# Side chains at the surface of a bacterial acetyltransferase

A surface that mixes helices and loops with oily, polar and charged side chains poses a chemical problem. A binder must fit closely enough to displace water from the oily parts, while compensating for any hydrogen bonds it takes from the polar ones. Here that surface belongs to a bacterial bifunctional ornithine acetyltransferase/N-acetylglutamate synthase, possibly just one domain of it.

Target sequence: GATKLISVNVSGAKSISDARKIGKTIVSSNLVKSAIFGEDANFGRIITAIGYSGCEIDPKCTYVQLNQIPVVDKGMAVLFDEQAMSNTLTHEHVTIDVQLGLGNAAATAYGCDLSYDYVRINGSYRT

Starting 70-residue minibinder: NILEEAIRLFKKNGALSPEVARLFAKVFRYPIPPFKNLTEEDFLKMFDSAEELFYFLKFYEPLFKIKLKV

Predicted complex (target, then binder):
Amino acid sequence: GATKLISVNVSGAKSISDARKIGKTIVSSNLVKSAIFGEDANFGRIITAIGYSGCEIDPKCTYVQLNQIPVVDKGMAVLFDEQAMSNTLTHEHVTIDVQLGLGNAAATAYGCDLSYDYVRINGSYRT
Amino acid sequence: NILEEAIRLFKKNGALSPEVARLFAKVFRYPIPPFKNLTEEDFLKMFDSAEELFYFLKFYEPLFKIKLKV
Repeated sequence: GATKLISVNVSGAKSISDARKIGKTIVSSNLVKSAIFGEDANFGRIITAIGYSGCEIDPKCTYVQLNQIPVVDKGMAVLFDEQAMSNTLTHEHVTIDVQLGLGNAAATAYGCDLSYDYVRINGSYRT
Repeated sequence: NILEEAIRLFKKNGALSPEVARLFAKVFRYPIPPFKNLTEEDFLKMFDSAEELFYFLKFYEPLFKIKLKV
């Protein structure tokens, strides 16, 4: 069947290690994958994956976008256009952006909704 | 028991602010009952499993000033 590409961009981490781990945990989460496969804007599963990572988190500084639509601001859900979100989730590429607000490290992780072996991670610092 | 602890901490820390209530309503697509009258049954309906609830609350540990044990 069709496979969706999932890109997770993590920024604002205290270390590249944290950014990579959060990105990997999100793309590897069966809960996140099943939501993406079902075209369900379940950003709570993204929050759950971040919590599972074990990395340092400050919810008051955490911002999440799903397909470039804000879903979490300062750790709290925000209202978004449900129809616009639903339309973006039919696409073959789904993007999750997580800003942690704790530092300047970043990483990108790639996976798919049925992927077992495709993860690519890029790390950087901004000083 | 992880589930009982999570429910207790949720009730104790007043995850009853309008901002948090809107978060839960969006996250779980479930109407939020009146904050002061949130029952254990209402709380359990917001999550598919105890594990989902536990790690959801791990994200909020610093905000609620709690420490969840694995």

All structures and binding effects here are inferred by computation, not observed. Each trial makes substitutions in the running best, initially the starting design, which the modelling cannot place reliably on the target.

## Binder helices 2 and 4

Q: In trial 1, would Glu19Leu, Leu23Phe and Lys26Met in helix 2, with Phe56Val in helix 4, make the binder bind better or worse than the running best?

A: Neither; predicted binding is about the same, and the starting design stays. Two charged side chains become oily, one position grows and another shrinks. Neither design settles on the target, so added hydrophobicity has not been enough to define an interface.

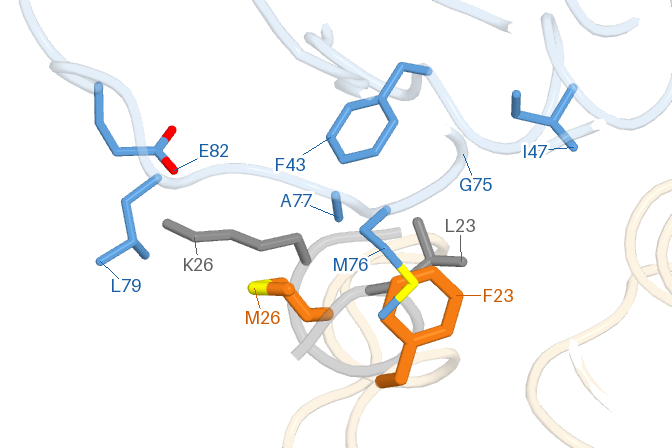
Lys26Met and Leu23Phe with target Phe43, Ile47 and Met76 among the residues drawn; in close-ups, old side chains are gray, new ones orange and target residues blue. The close-ups each come from a single predicted structure, whose polar contacts are dashed; the text counts only contacts that most of the models share.

Q: In trial 2, would the variant with Lys26Asn, Phe56Met and Tyr60Thr be preferred for engaging the target?

A: No, the running best is predicted to bind better. Helix 4 gives up two aromatic rings, and both asparagine and threonine are modest helix formers. Either could matter, but there are no dependable contacts to judge by.

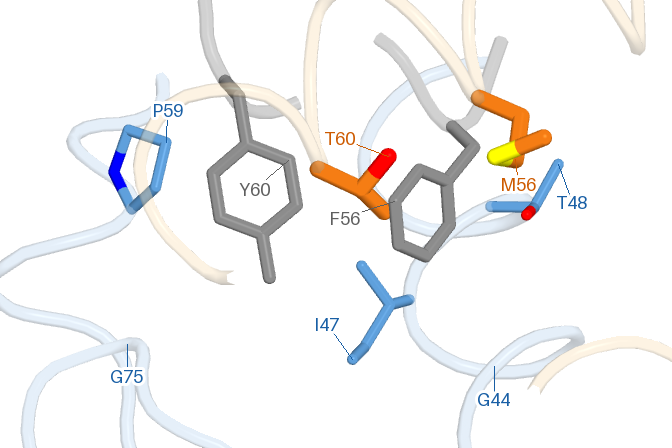
Phe56Met and Tyr60Thr with target Gly44, Ile47, Thr48, Pro59 and Gly75.

Q: In trial 3, do Leu23Gln, Lys26Tyr, Phe56Pro and Pro62Val help or hurt?

A: They hurt predicted binding. Proline lacks the backbone NH that a helix uses for hydrogen bonding, so introducing it at 56 may disturb helix 4. With placement still uncertain, no single substitution can be blamed.

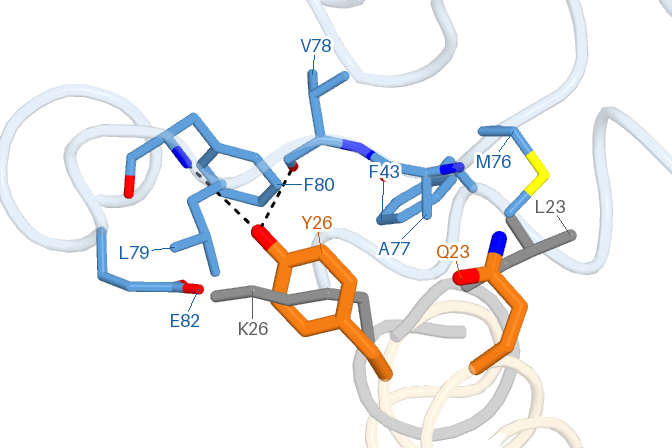
Lys26Tyr and Leu23Gln with target residues including Phe43, Met76, Val78 and Leu79.

Q: In trial 4, would Glu19Gln, Lys26Tyr, Phe56Val and Pro62Leu give better or worse binding?

A: Worse, by prediction, and again without a clear binding position. Phe56Val also appeared in trial 1, where the result was level, so the accompanying substitutions seem to matter.

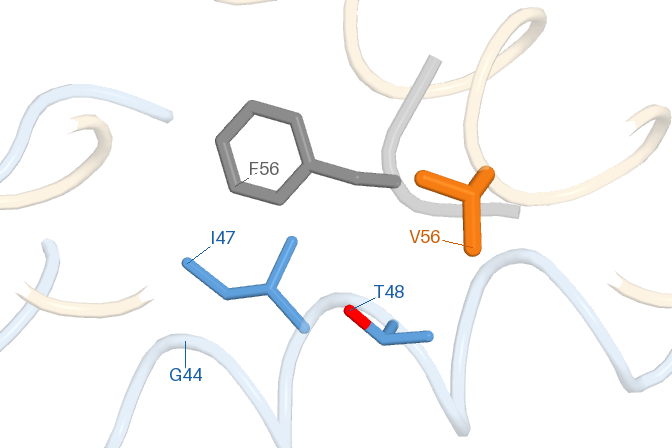
Phe56Val with target Gly44, Ile47 and Thr48.

Q: In trial 5, would the Glu19Val, Tyr55Gln and Phe56Tyr variant be preferred over the running best?

A: No, the starting design is expected to bind better and is kept. Helix 4 loses a ring at 55 and gains a hydroxyl at 56, becoming more polar. The variant has no settled contacts that could explain the decline.

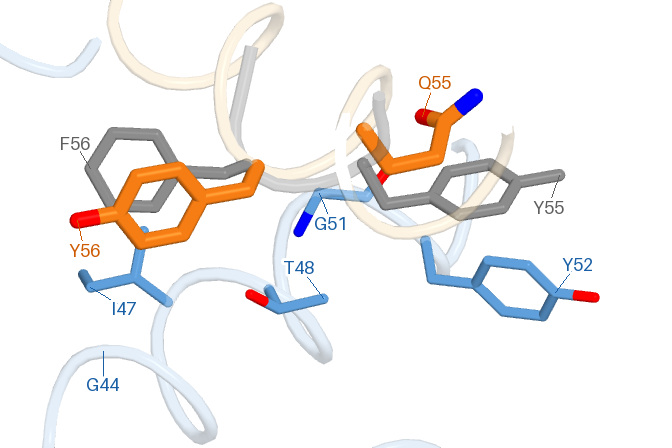
Phe56Tyr and Tyr55Gln with target Gly44, Ile47, Thr48, Gly51 and Tyr52.

## Binder helix 4 and the loops before it

Q: In trial 6, do the loop substitutions Ile32Leu and Asp48Glu, with Glu52Asp in helix 4, help or hurt?

A: They help predicted binding, and all three are carried forward. The binder now takes a defined position. Its Glu48 and Asp52 both rest against target Leu31, and Asp52 hydrogen-bonds to target Tyr52 through both backbone and side chain. Binder Leu32 makes no lasting contact. The acids keep their charge and change only in length, which suggests that reach matters here, although the three substitutions share the credit.

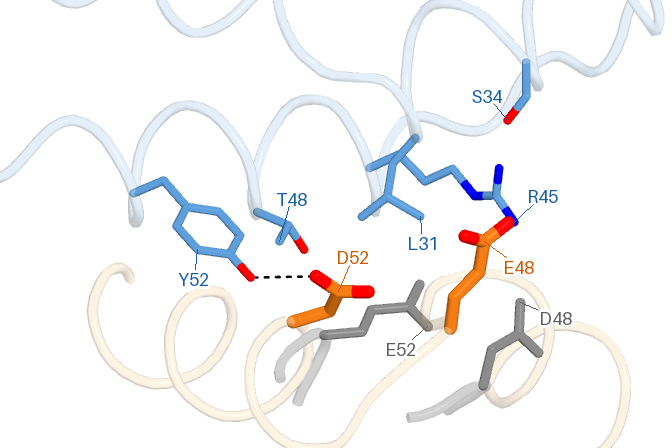
Glu52Asp and Asp48Glu with target Leu31, Ser34, Arg45, Thr48 and Tyr52.

Q: In trial 7, would Phe59Tyr in helix 4 bind better or worse than the running best?

A: Worse, in the model. Binder Phe59 sits in a largely nonpolar pocket formed by target Ile47, Ile50, Ile57, Pro59 and Thr62. With tyrosine, the binder can no longer be placed reliably. The only addition is a hydroxyl, which probably lacks either room or a hydrogen-bond partner there.

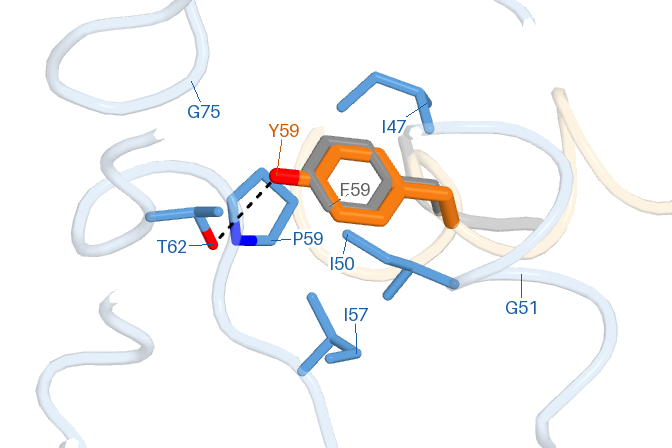
Phe59Tyr with target residues including Ile47, Ile50, Ile57, Pro59 and Thr62.

Q: In trial 8, would the Leu32Val, Glu51Pro, Tyr60Lys and Leu63Phe variant be preferred?

A: No, the running best is predicted to bind far better. In it, binder Glu51 touches target Tyr52, Leu63 lies against target Pro59 and Lys60, and Tyr60 meets target Ile47 while hydrogen-bonding to the backbone of Gly75. The variant loses its defined position. Replacing that tyrosine with a flexible, charged lysine is a plausible cause, but so are the new proline and the extra bulk at 63.

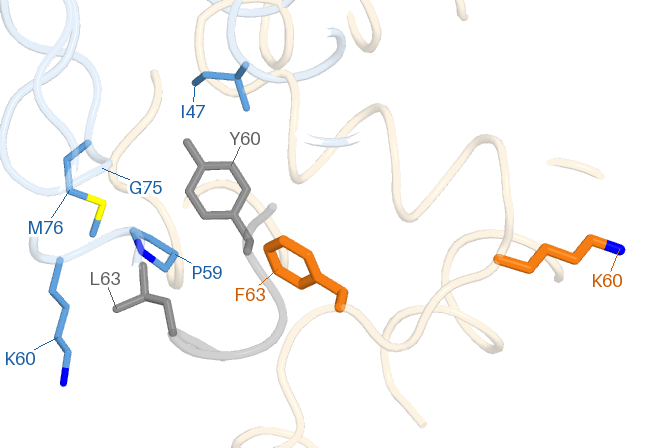
Leu63Phe and Tyr60Lys, with the variant laid onto the earlier design's pose, alongside target Ile47, Pro59, Lys60, Gly75 and Met76.

Q: In trial 9, do Lys11Arg in helix 1, Ser17Thr and Leu38Phe in loops, and Phe54Leu in helix 4 help or hurt?

A: They help, by prediction, and this variant becomes the running best. Only position 38 keeps in contact with the target, meeting its Phe43 before and after; ring against ring may make the better fit. Elsewhere, binder Phe35 gains target Leu79, Phe56 gains Gly44 and Tyr60 gains packing against Gly75, while binder Pro34 leaves target Met76 and Asn37 leaves Leu79. The other three substitutions could act through the binder's fold, so Leu38Phe cannot take sole credit.

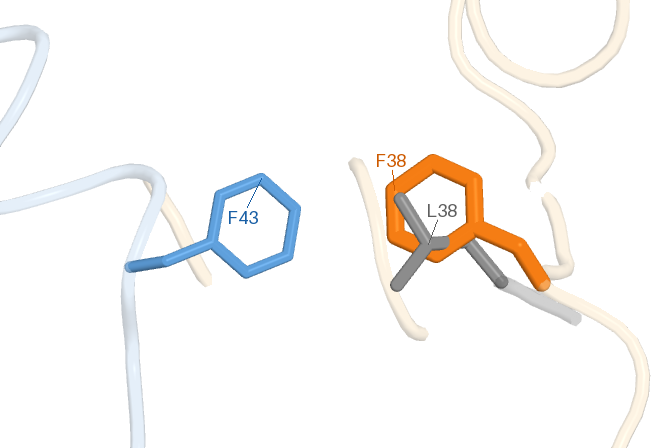
Leu38Phe with target Phe43.

## Around the target helix bearing Gly44 to Tyr52

Q: In trial 10, would Lys45Trp and Met46Gln in helix 3, with Glu51Met and Tyr55Phe in helix 4, give better or worse binding?

A: Far worse predicted binding, with no dependable placement. In the running best, the backbone of binder Lys45 hydrogen-bonds to target Arg45, and binder Met46 covers target Gly44. Binder Glu51 and Tyr55 both meet target Tyr52, with Tyr55 also reaching Gly51. Bulky tryptophan or polar glutamine might spoil this close approach, but the four effects cannot be separated.

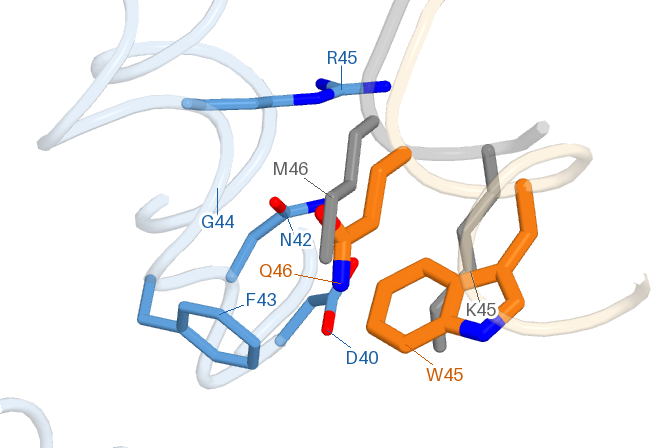
Met46Gln and Lys45Trp with target Asp40, Asn42, Phe43, Gly44 and Arg45.

Q: In trial 11, would Pro62Val in helix 4 be preferred over the running best?

A: No, the running best is expected to bind far better. Binder Pro62 nestles against target Pro59, whereas valine only grazes target Ile57. More distant contacts go too: binder Glu51 loses target Tyr52, Asp52 loses its backbone hydrogen bond to that tyrosine, and Phe56 loses target Thr48. Proline may therefore shape the helix as well as supply a contact.

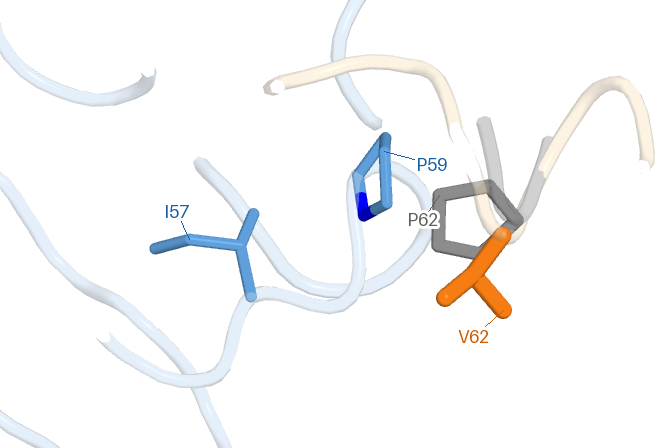
Pro62Val with target Ile57 and Pro59.

Q: In trial 12, does Glu48Phe, in the loop before helix 4, help or hurt?

A: Neither; predicted binding is about level, and Glu48 stays. Phenylalanine keeps the contact with target Leu31 and adds target Asn30 and Arg45, while the backbone of binder Met46 gains a hydrogen bond to that arginine. Perhaps the added packing merely offsets losing a negative charge near the arginine. A wider footprint need not be a better one.

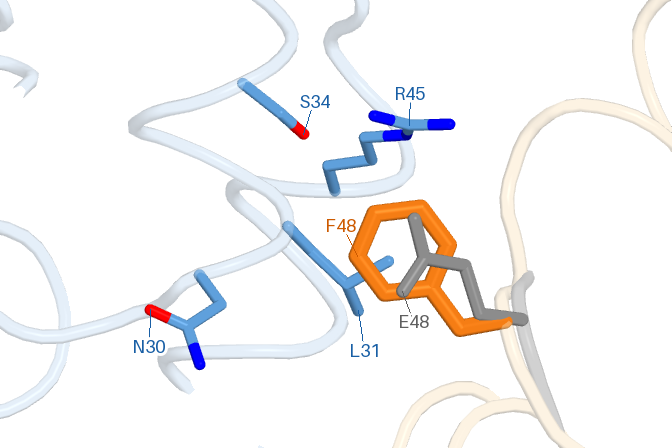
Glu48Phe with target Asn30, Leu31, Ser34 and Arg45.

Q: In trial 13, would Phe56Asn in helix 4 bind better or worse?

A: Far worse, by prediction. Binder Phe56 spreads over target Gly44, Ile47 and Thr48, where glycine's lack of a side chain leaves room for a ring. With small, polar asparagine the binder has no settled position, probably because that patch goes uncovered. Trial 1 tolerated valine here, but against a design that had no defined interface to lose.

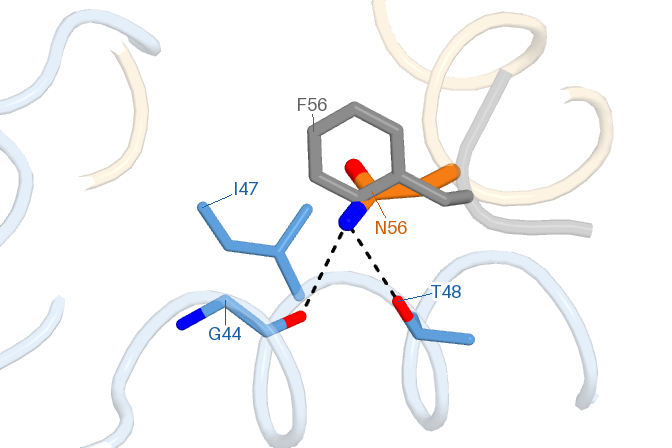
Phe56Asn with target Gly44, Ile47 and Thr48.

Q: In trial 14, would Val27Phe in helix 2, with Phe56Pro and Phe64Trp in helix 4, be preferred?

A: No, the running best is modelled to bind far better, and the variant's placement is uncertain. Binder Val27 and Phe64 only brush target Met76, and enlarging both could cause crowding. Proline also removes the ring at 56, whose loss was costly in trial 13, and may bend the helix.

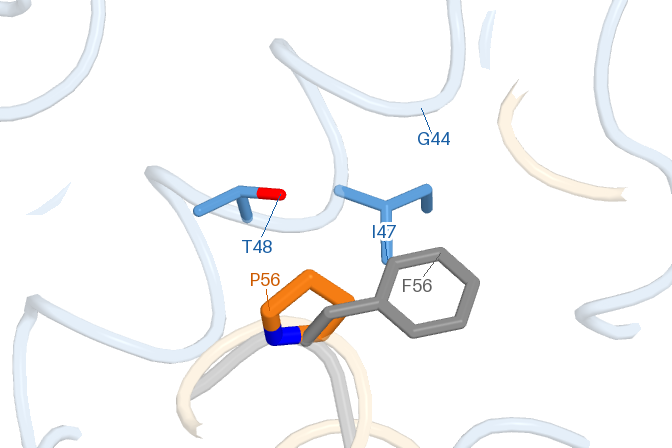
Phe56Pro with target Gly44, Ile47 and Thr48.

## Binder helix 1, the long loop and helix 4

Q: In trial 15, does Phe10Leu in helix 1 help or hurt?

A: It helps predicted binding and is carried forward. Neither side chain holds a contact with the target, yet the interface adjusts. Binder Pro34 gains a backbone-to-backbone hydrogen bond with target Leu79, and binder Phe35 trades Leu79 for target Asp73 and Met76. Binder Lys45 loses its bond to target Arg45, and Glu51 leaves target Tyr52. The smaller leucine may let the binder repack and present its long loop more favorably.

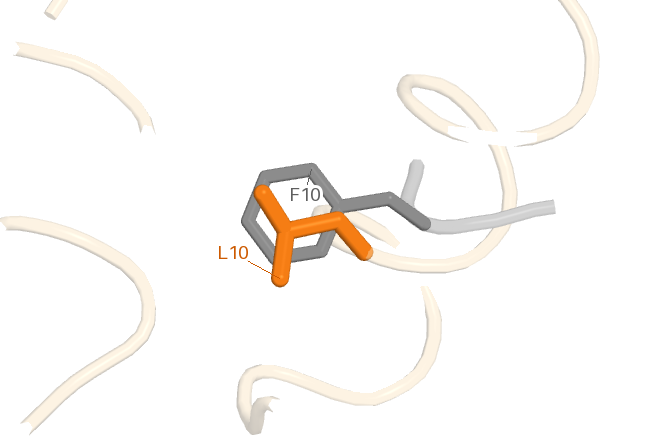
Phe10Leu, with no target residue close enough to be drawn.

Q: In trial 16, would Pro34Ser and Leu68Val in loops, with Pro62Lys in helix 4, give better or worse binding?

A: Far worse, according to the model. Binder Ser34 loses the backbone bond to target Leu79, and position 68 stays out of contact. Binder Lys62 gives up target Pro59 for a salt bridge with target Glu56 and contact with Asp58. The binder shifts: its Leu23 meets target Met76 and its Val27 meets Phe43 and Gly44, but its Phe35 loses target Asp73, Met76 and Val78. The new contacts apparently cannot make up for the old arrangement, which the two prolines may have stiffened.

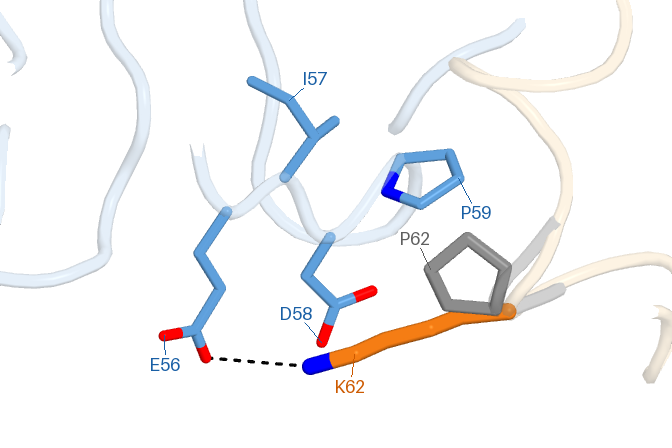
Pro62Lys with target Glu56, Ile57, Asp58 and Pro59.

## The whole interface

The best design overall comes from trial 15. It carries Phe10Leu, Lys11Arg, Ser17Thr, Ile32Leu, Leu38Phe, Asp48Glu, Glu52Asp and Phe54Leu, has a well-defined modelled interface, and is predicted to bind far better than the start.

Final sequence: NILEEAIRLLRKNGALTPEVARLFAKVFRYPLPPFKNFTEEDFLKMFESAEDLLYFLKFYEPLFKIKLKV

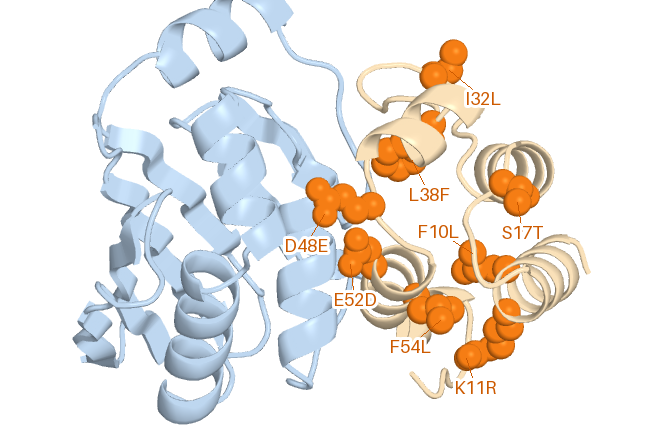
The final complex, with the target pale blue, the binder pale orange and side chains that differ from the start as orange spheres.

The predictions favor a largely hydrophobic face on binder helix 4. The clearest preferences are Phe56 over target Gly44, Ile47 and Thr48, Phe59 in the neighboring nonpolar pocket, and Pro62 against target Pro59. Binder Tyr55, Tyr60 and Leu63 extend that face, with Tyr60 hydrogen-bonding to target Gly75, though none was tested alone.

Beside target Leu31, the favored design has the short acid Asp52 and the longer Glu48, which ends up in a salt bridge with target Arg45; phenylalanine does about as well at 48. In the long loop, binder Pro34 and Lys36 make backbone bonds to target Leu79 and Ala77, Phe35 covers target Met76 and Val78, and Phe38 meets target Phe43. Away from the interface, leucine is favored over phenylalanine at binder position 10.

The predictions argue against a hydroxyl on the ring at 59, a small polar side chain at 56, and replacing Pro62. They also caution against new prolines in helix 4, although those were only tried alongside other substitutions.